Biochemist: The target is a DUF2470 domain-containing protein from Actinomycetota: MTTVTFAPEVVRAVIGHMNEDHTDDSLVIVRAFAEPDAVSAVMTDLDAEAGTWRAVVGRSAVTVRIPWTVEVVERADLRRAVVALHEAATTPTPRD

The starting minibinder is: MERLLRVMEENLRELKKFDDSQVKIHYIMIKQFYEMGEKGILDKEEVINLSLRAIRELREAVPEMKEVEKVLSEFERQLKEVAQ

Modelled complex:
Amino acid sequence: MTTVTFAPEVVRAVIGHMNEDHTDDSLVIVRAFAEPDAVSAVMTDLDAEAGTWRAVVGRSAVTVRIPWTVEVVERADLRRAVVALHEAATTPTPRD
Amino acid sequence: MERLLRVMEENLRELKKFDDSQVKIHYIMIKQFYEMGEKGILDKEEVINLSLRAIRELREAVPEMKEVEKVLSEFERQLKEVAQ
Repeated sequence: MTTVTFAPEVVRAVIGHMNEDHTDDSLVIVRAFAEPDAVSAVMTDLDAEAGTWRAVVGRSAVTVRIPWTVEVVERADLRRAVVALHEAATTPTPRD
Repeated sequence: MERLLRVMEENLRELKKFDDSQVKIHYIMIKQFYEMGEKGILDKEEVINLSLRAIRELREAVPEMKEVEKVLSEFERQLKEVAQ
């Protein structure tokens, strides 16, 4: 199986947790990898390949998809993937 | 701004009653606009425009939810009224 899917309940729980307690983390991630000028970000979806956020940039809202930096094959990997992405966002990227 | 924030509080309270993932996502977005307006980060026009856009997007995301549409229509009406 090369494609992993999650039960909708799992997806909603992770999104809910991010949006209830970690919107600052979402903003940091989006600023680092997609929209440096974003003023807010909310997670709207996720799968085994990436997280998806809605961000406000100026007076506009845009949808951004940011690939995970770790392999995601099961539910427990999602928390690690979000944490890893946030850690990457707060650390100087090797791409520079 | 005070009247706008009261309108938003009342209608956000109504939106919070729904246990739907799209409604919950848009609730958080609009709540952030409320908070940024409250803190002076966004002005009245910005808060209204961003909130109206989020309302339209939620309407499109869950067109089958008639009770949500009732709340969205009233929220939209009150925001436009405050914008005058």

Structural biologist: All structures here are models, and every effect on binding is computed rather than measured.

Biochemist: The first step is Arg53→Gln, in the binder's third helix. What happens?

Structural biologist: The start has no reliable placement, so Arg53 has no contacts to describe. The mutation is favored by the calculation and becomes the running best. Gln53 grazes target Arg54, so it may relieve repulsion between two positive charges.

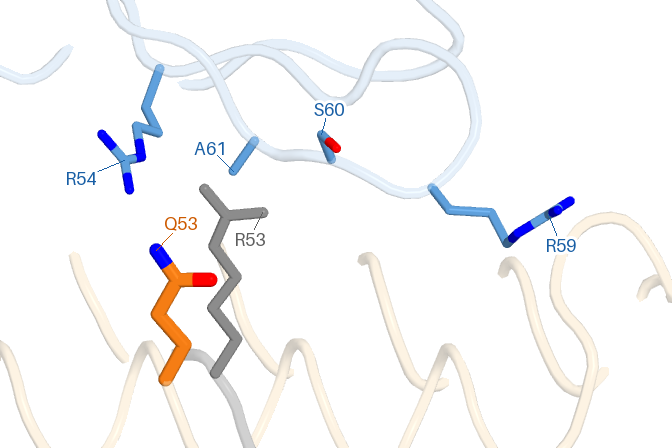
Arg53→Gln with target Arg54 and Ala61, showing the old side chain in gray, the new in orange and target residues in blue. Throughout, dashed lines are the polar contacts of just the one model drawn; the discussion ignores those that don't recur across predictions.

Biochemist: What about Gln53→Tyr, at that light contact with target Arg54?

Structural biologist: It comes out far behind in the prediction, and Gln53 stays. The binder no longer docks convincingly; perhaps the ring is too bulky here.

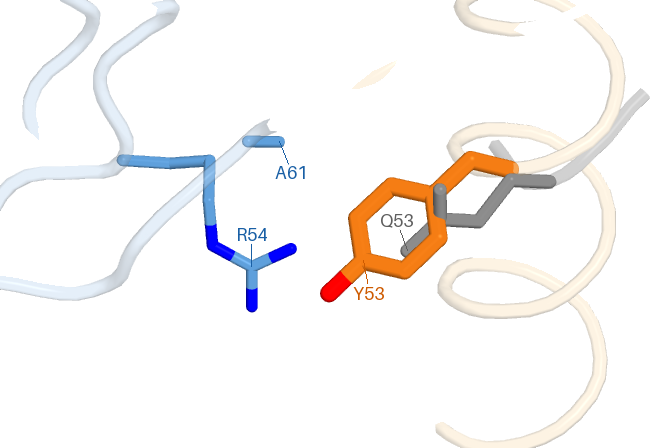
Gln53→Tyr with target Arg54 and Ala61.

Biochemist: And Gln32→Val + Ile41→Val?

Structural biologist: Gln32, in helix 2, rests against target Ser40, and loop residue Ile41 against target Val39. The pair is strongly disfavored by the calculation and dropped. Placement becomes uncertain. Shorter side chains may fail to reach the target, though neither mutation can be blamed alone.

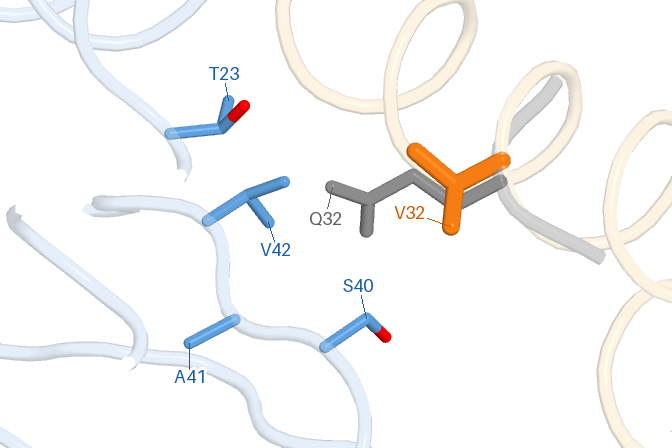
Gln32→Val with target Ser40, Ala41 and Val42.

Biochemist: How does Ser21→Gln fare, in helix 2?

Structural biologist: Ser21 touches Arg12 on a target helix. The prediction is about level, so serine stays. Glutamine meets the same arginine, apparently gaining nothing from its length.

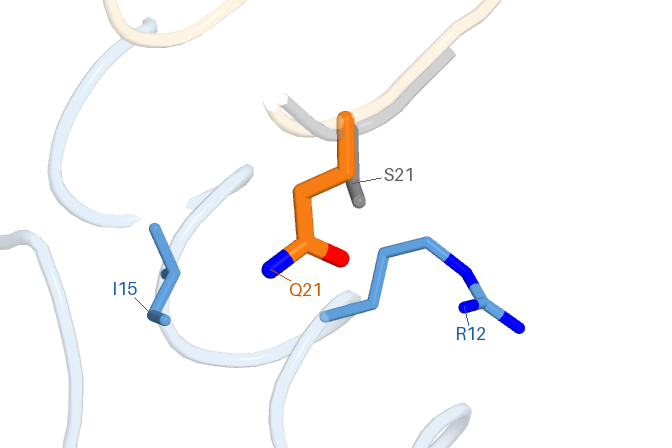
Ser21→Gln with target Arg12 and Ile15.

Biochemist: What does Leu42→Ile + Leu50→Gln do?

Structural biologist: Loop residue Leu42 brushes target Gly58, while Leu50 in helix 3 lies against target Ser60. The pair is predicted to destabilize the complex greatly, so both leucines remain. No dependable binding arrangement emerges. Altered branching in the loop or lost hydrophobic surface on the helix could be responsible.

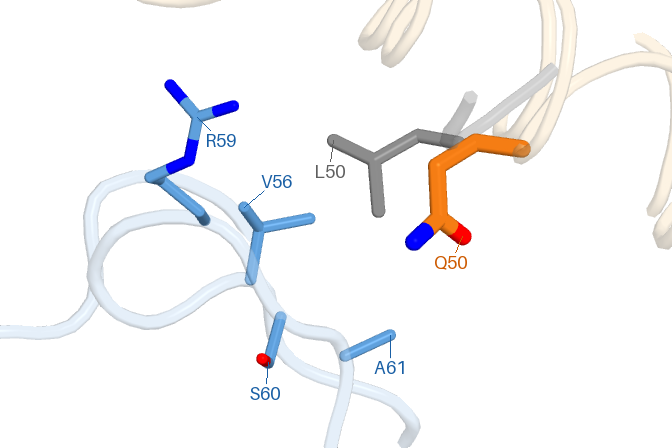
Leu50→Gln with target Val56 and Ser60.

Biochemist: And Ser21→Phe + Met36→Leu, both in helix 2?

Structural biologist: Ser21 meets target Arg12, and Met36 meets target Val39 and Ser40. The pair comes out ahead in the prediction and is carried forward. Phe21 covers target Arg12 and Ile15, while Leu36 sits against target Val39 and Val56. Binder Ile25 loses its contact with Ile15, but binder Gln32 gains hydrogen bonds to target Ser40 and the Ala41 backbone. Better hydrophobic fit is plausible, though the credit cannot be divided.

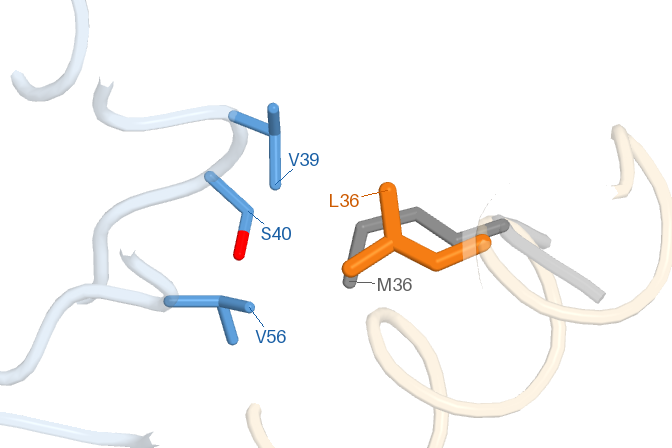
Met36→Leu with target Val39, Ser40 and Val56.

Biochemist: What of Ile28→Asn + Gln53→Glu?

Structural biologist: Ile28, in helix 2, contacts target Asn19 and Val42; Gln53 skims target Arg54. The calculation shows little difference, and neither mutation is kept. Asn28 retains both neighbors, Glu53 forms a salt bridge with Arg54, and binder Gln32 reaches Val42. Added contacts need not mean a better design.

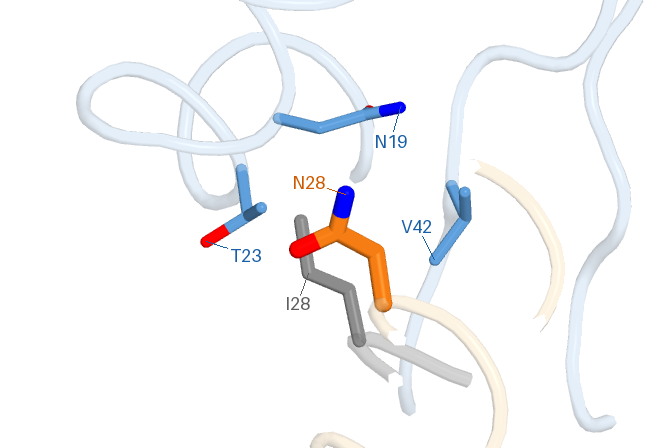
Ile28→Asn with target Asn19, Thr23 and Val42.

Biochemist: Does Ile28→Glu matter, putting a charge beside target Asn19 and Val42?

Structural biologist: The prediction hardly moves, and Ile28 stays. Glutamate keeps those contacts, and binder Gln32 again reaches Val42. The site seems to tolerate polar and nonpolar side chains alike.

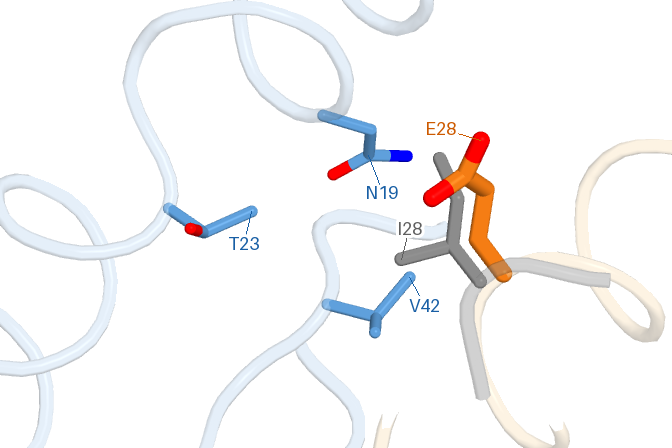
Ile28→Glu with target Asn19, Thr23 and Val42.

Biochemist: How about Leu36→Trp, where leucine touches target Val39 and Val56?

Structural biologist: It is heavily disfavored by the calculation, so Leu36 remains. The binder cannot be placed with confidence, possibly because the large indole does not fit against those valines.

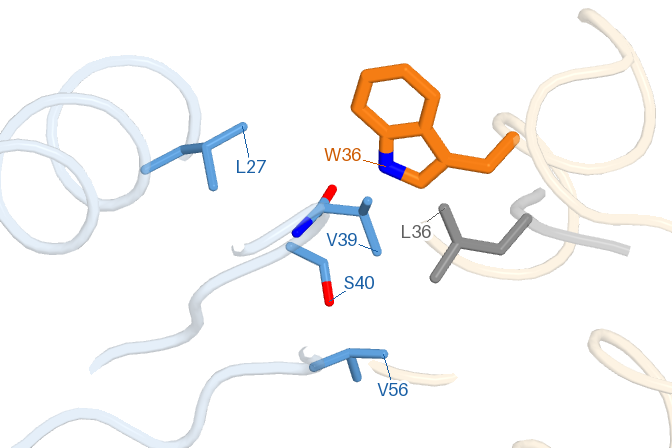
Leu36→Trp with target Leu27, Val39 and Val56.

Biochemist: What happens with Glu46→Val, in helix 3?

Structural biologist: Glu46 lies against Arg59, in a target loop, and forms a salt bridge with it. The mutation is predicted to stabilize the complex greatly and joins the running best. Val46 still touches Arg59, binder Glu45 takes over the salt bridge, and binder Leu42 and Leu50 both reach target Val56. The compact, nonpolar valine may let this region settle more snugly while a neighbor supplies the charge.

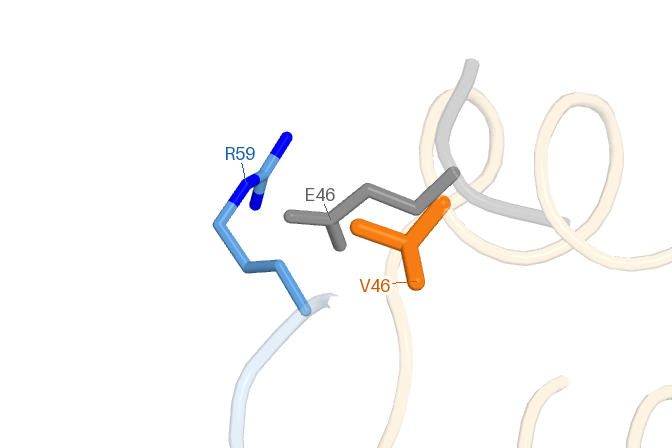
Glu46→Val with target Arg59.

Biochemist: And Val46→Thr, at that contact with target Arg59?

Structural biologist: It roughly ties in the prediction, so valine stays. Threonine preserves the contact and adds a hydrogen bond to Arg59. Their shared small, branched shape may matter more than polarity.

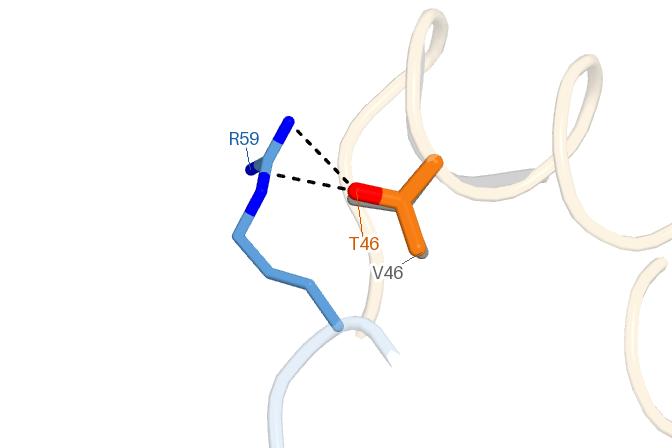
Val46→Thr with target Arg59.

Biochemist: What does Gln53→Glu do by itself, where glutamine only grazes target Arg54?

Structural biologist: The computed result is essentially unchanged, and Gln53 remains. The salt bridge to Arg54 appears again, but the cost of pulling water away from the charges may cancel its benefit.

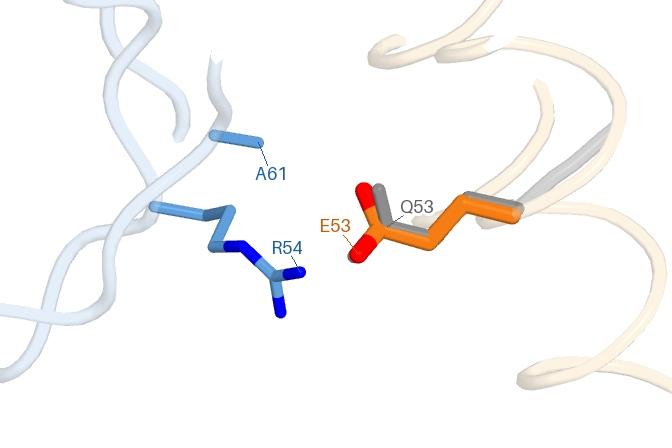
Gln53→Glu with target Arg54 and Ala61.

Biochemist: How about Ile28→Gln, where isoleucine leans on target Asn19 and Val42?

Structural biologist: The step is neutral in the calculation and is not kept. Glutamine has the same partners, again suggesting a permissive position.

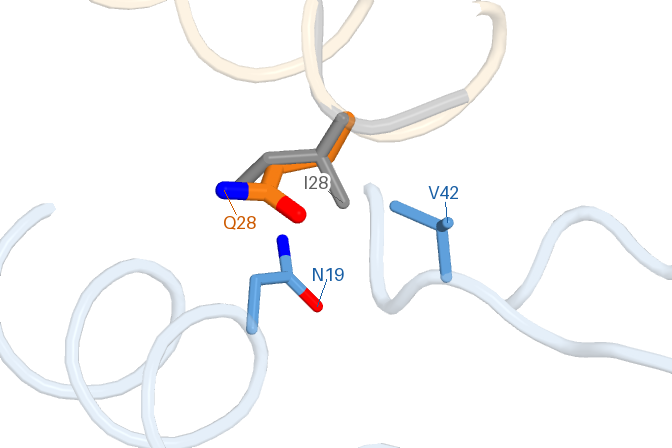
Ile28→Gln with target Asn19 and Val42.

Biochemist: And Glu45→Gln in helix 3, where glutamate pairs with target Arg59?

Structural biologist: The prediction stays about even, and Glu45 is retained. Gln45 makes no lasting target contact, so that salt bridge seems dispensable, perhaps because binder Asp43 also pairs with Arg59. The bridge is therefore unlikely to explain the gain from Val46.

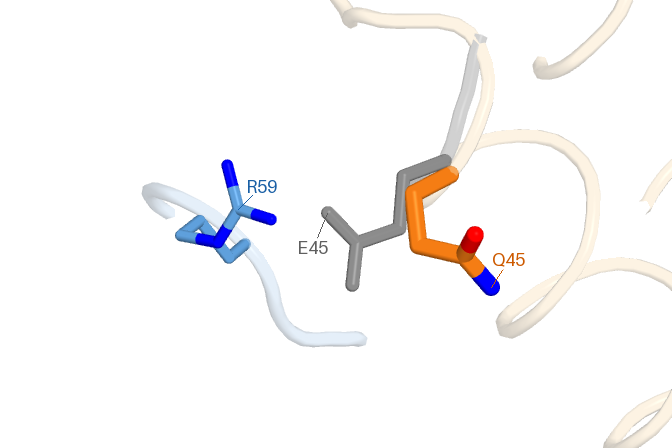
Glu45→Gln with target Arg59.

Biochemist: What comes of Ile41→Leu + Leu50→Tyr?

Structural biologist: Ile41 touches target Val39, and Leu50 touches target Val56 and Ser60. The pair comes out far behind in the prediction and is discarded. The model finds no trustworthy placement. Tyrosine might crowd the target strands, or leucine might fit the loop poorly; the effects are not separated.

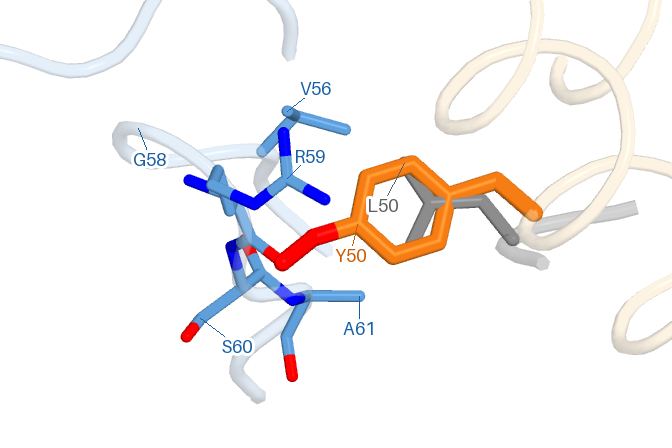
Leu50→Tyr with target Val56 and Ser60.

Biochemist: And Leu36→Phe + Leu42→Arg?

Structural biologist: In the running best, Leu36 contacts target Val39 and Leu42 contacts target Val56. The pair is predicted to destabilize the complex severely, so both leucines stay. Phe36 spreads over target Val39, Ser40 and Val56, while Arg42 hydrogen-bonds to the backbone of target Gly58 instead of touching Val56. Binder Gln32 loses its packing against target Ser40 and its hydrogen bonds to Ser40 and Ala41. The ring may displace Gln32, and arginine may sacrifice useful hydrophobic contact.

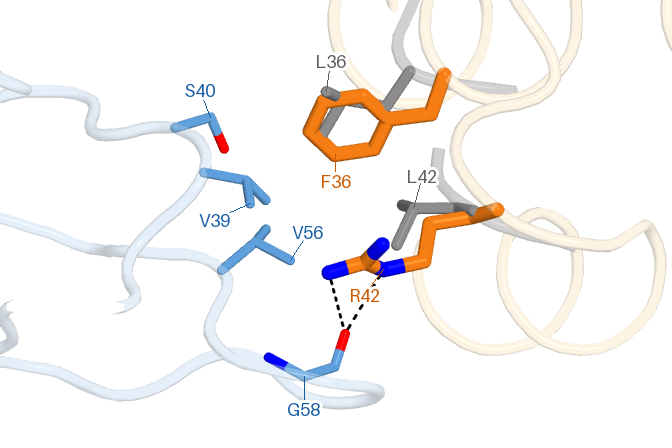
Leu36→Phe + Leu42→Arg with target Val39, Ser40, Val56 and Gly58.

Biochemist: What about Met29→Ile, in helix 2?

Structural biologist: Met29 lies against target Val42 and Arg54. The mutation is disfavored by the calculation, and methionine stays. Isoleucine touches the same residues, so the contacts do not explain the result. Methionine's flexible, unbranched chain may simply fit better.

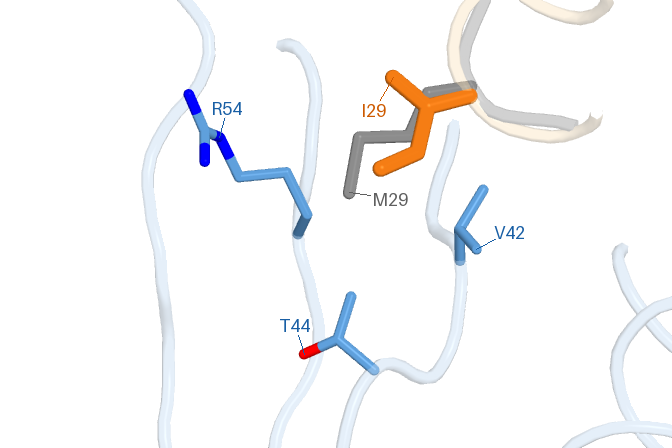
Met29→Ile with target Val42, Thr44 and Arg54.

Biochemist: Which design is best overall?

Structural biologist: The one with Ser21→Phe + Met36→Leu + Glu46→Val + Arg53→Gln, which comes out far ahead of the start in the prediction and has a confidently modeled interface: MERLLRVMEENLRELKKFDDFQVKIHYIMIKQFYELGEKGILDKEVVINLSLQAIRELREAVPEMKEVEKVLSEFERQLKEVAQ

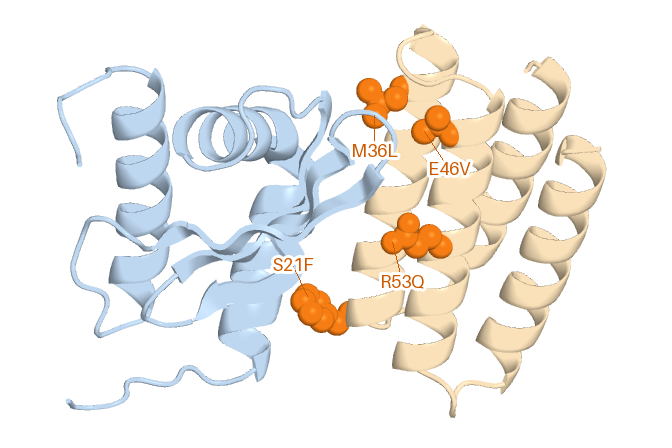
The whole complex, with the target pale blue, the binder pale orange and side chains that differ from the start as orange spheres.

Biochemist: So what does this target want from a binder?

Structural biologist: The predictions favor moderately sized hydrophobic side chains over the valines of its strands: binder Leu36 and Ile41 on target Val39, Met29 on target Val42, and Leu42 and Leu50, joined by Phe33, on target Val56. The favored design also lays Phe21 across target Arg12 and Ile15, and keeps Gln32 hydrogen-bonded to target Ser40 and the Ala41 backbone. Several of these preferences rest on paired mutations or modeled contacts alone.

Beside target Arg59, the calculation prefers a small, branched valine or threonine at binder position 46. Near target Arg54, it prefers glutamine or glutamate at binder position 53. Binder Asp43 and Glu57 pair with those arginines respectively, but further salt bridges from positions 45 and 53 add little, and position 28 accepts varied chemistry.

In the binder, the predictions argue against arginine or tyrosine at 53, tryptophan at 36, glutamate at 46 and isoleucine at 29, and against combinations that disturb Gln32 or the aliphatic residues at 36, 41, 42 and 50.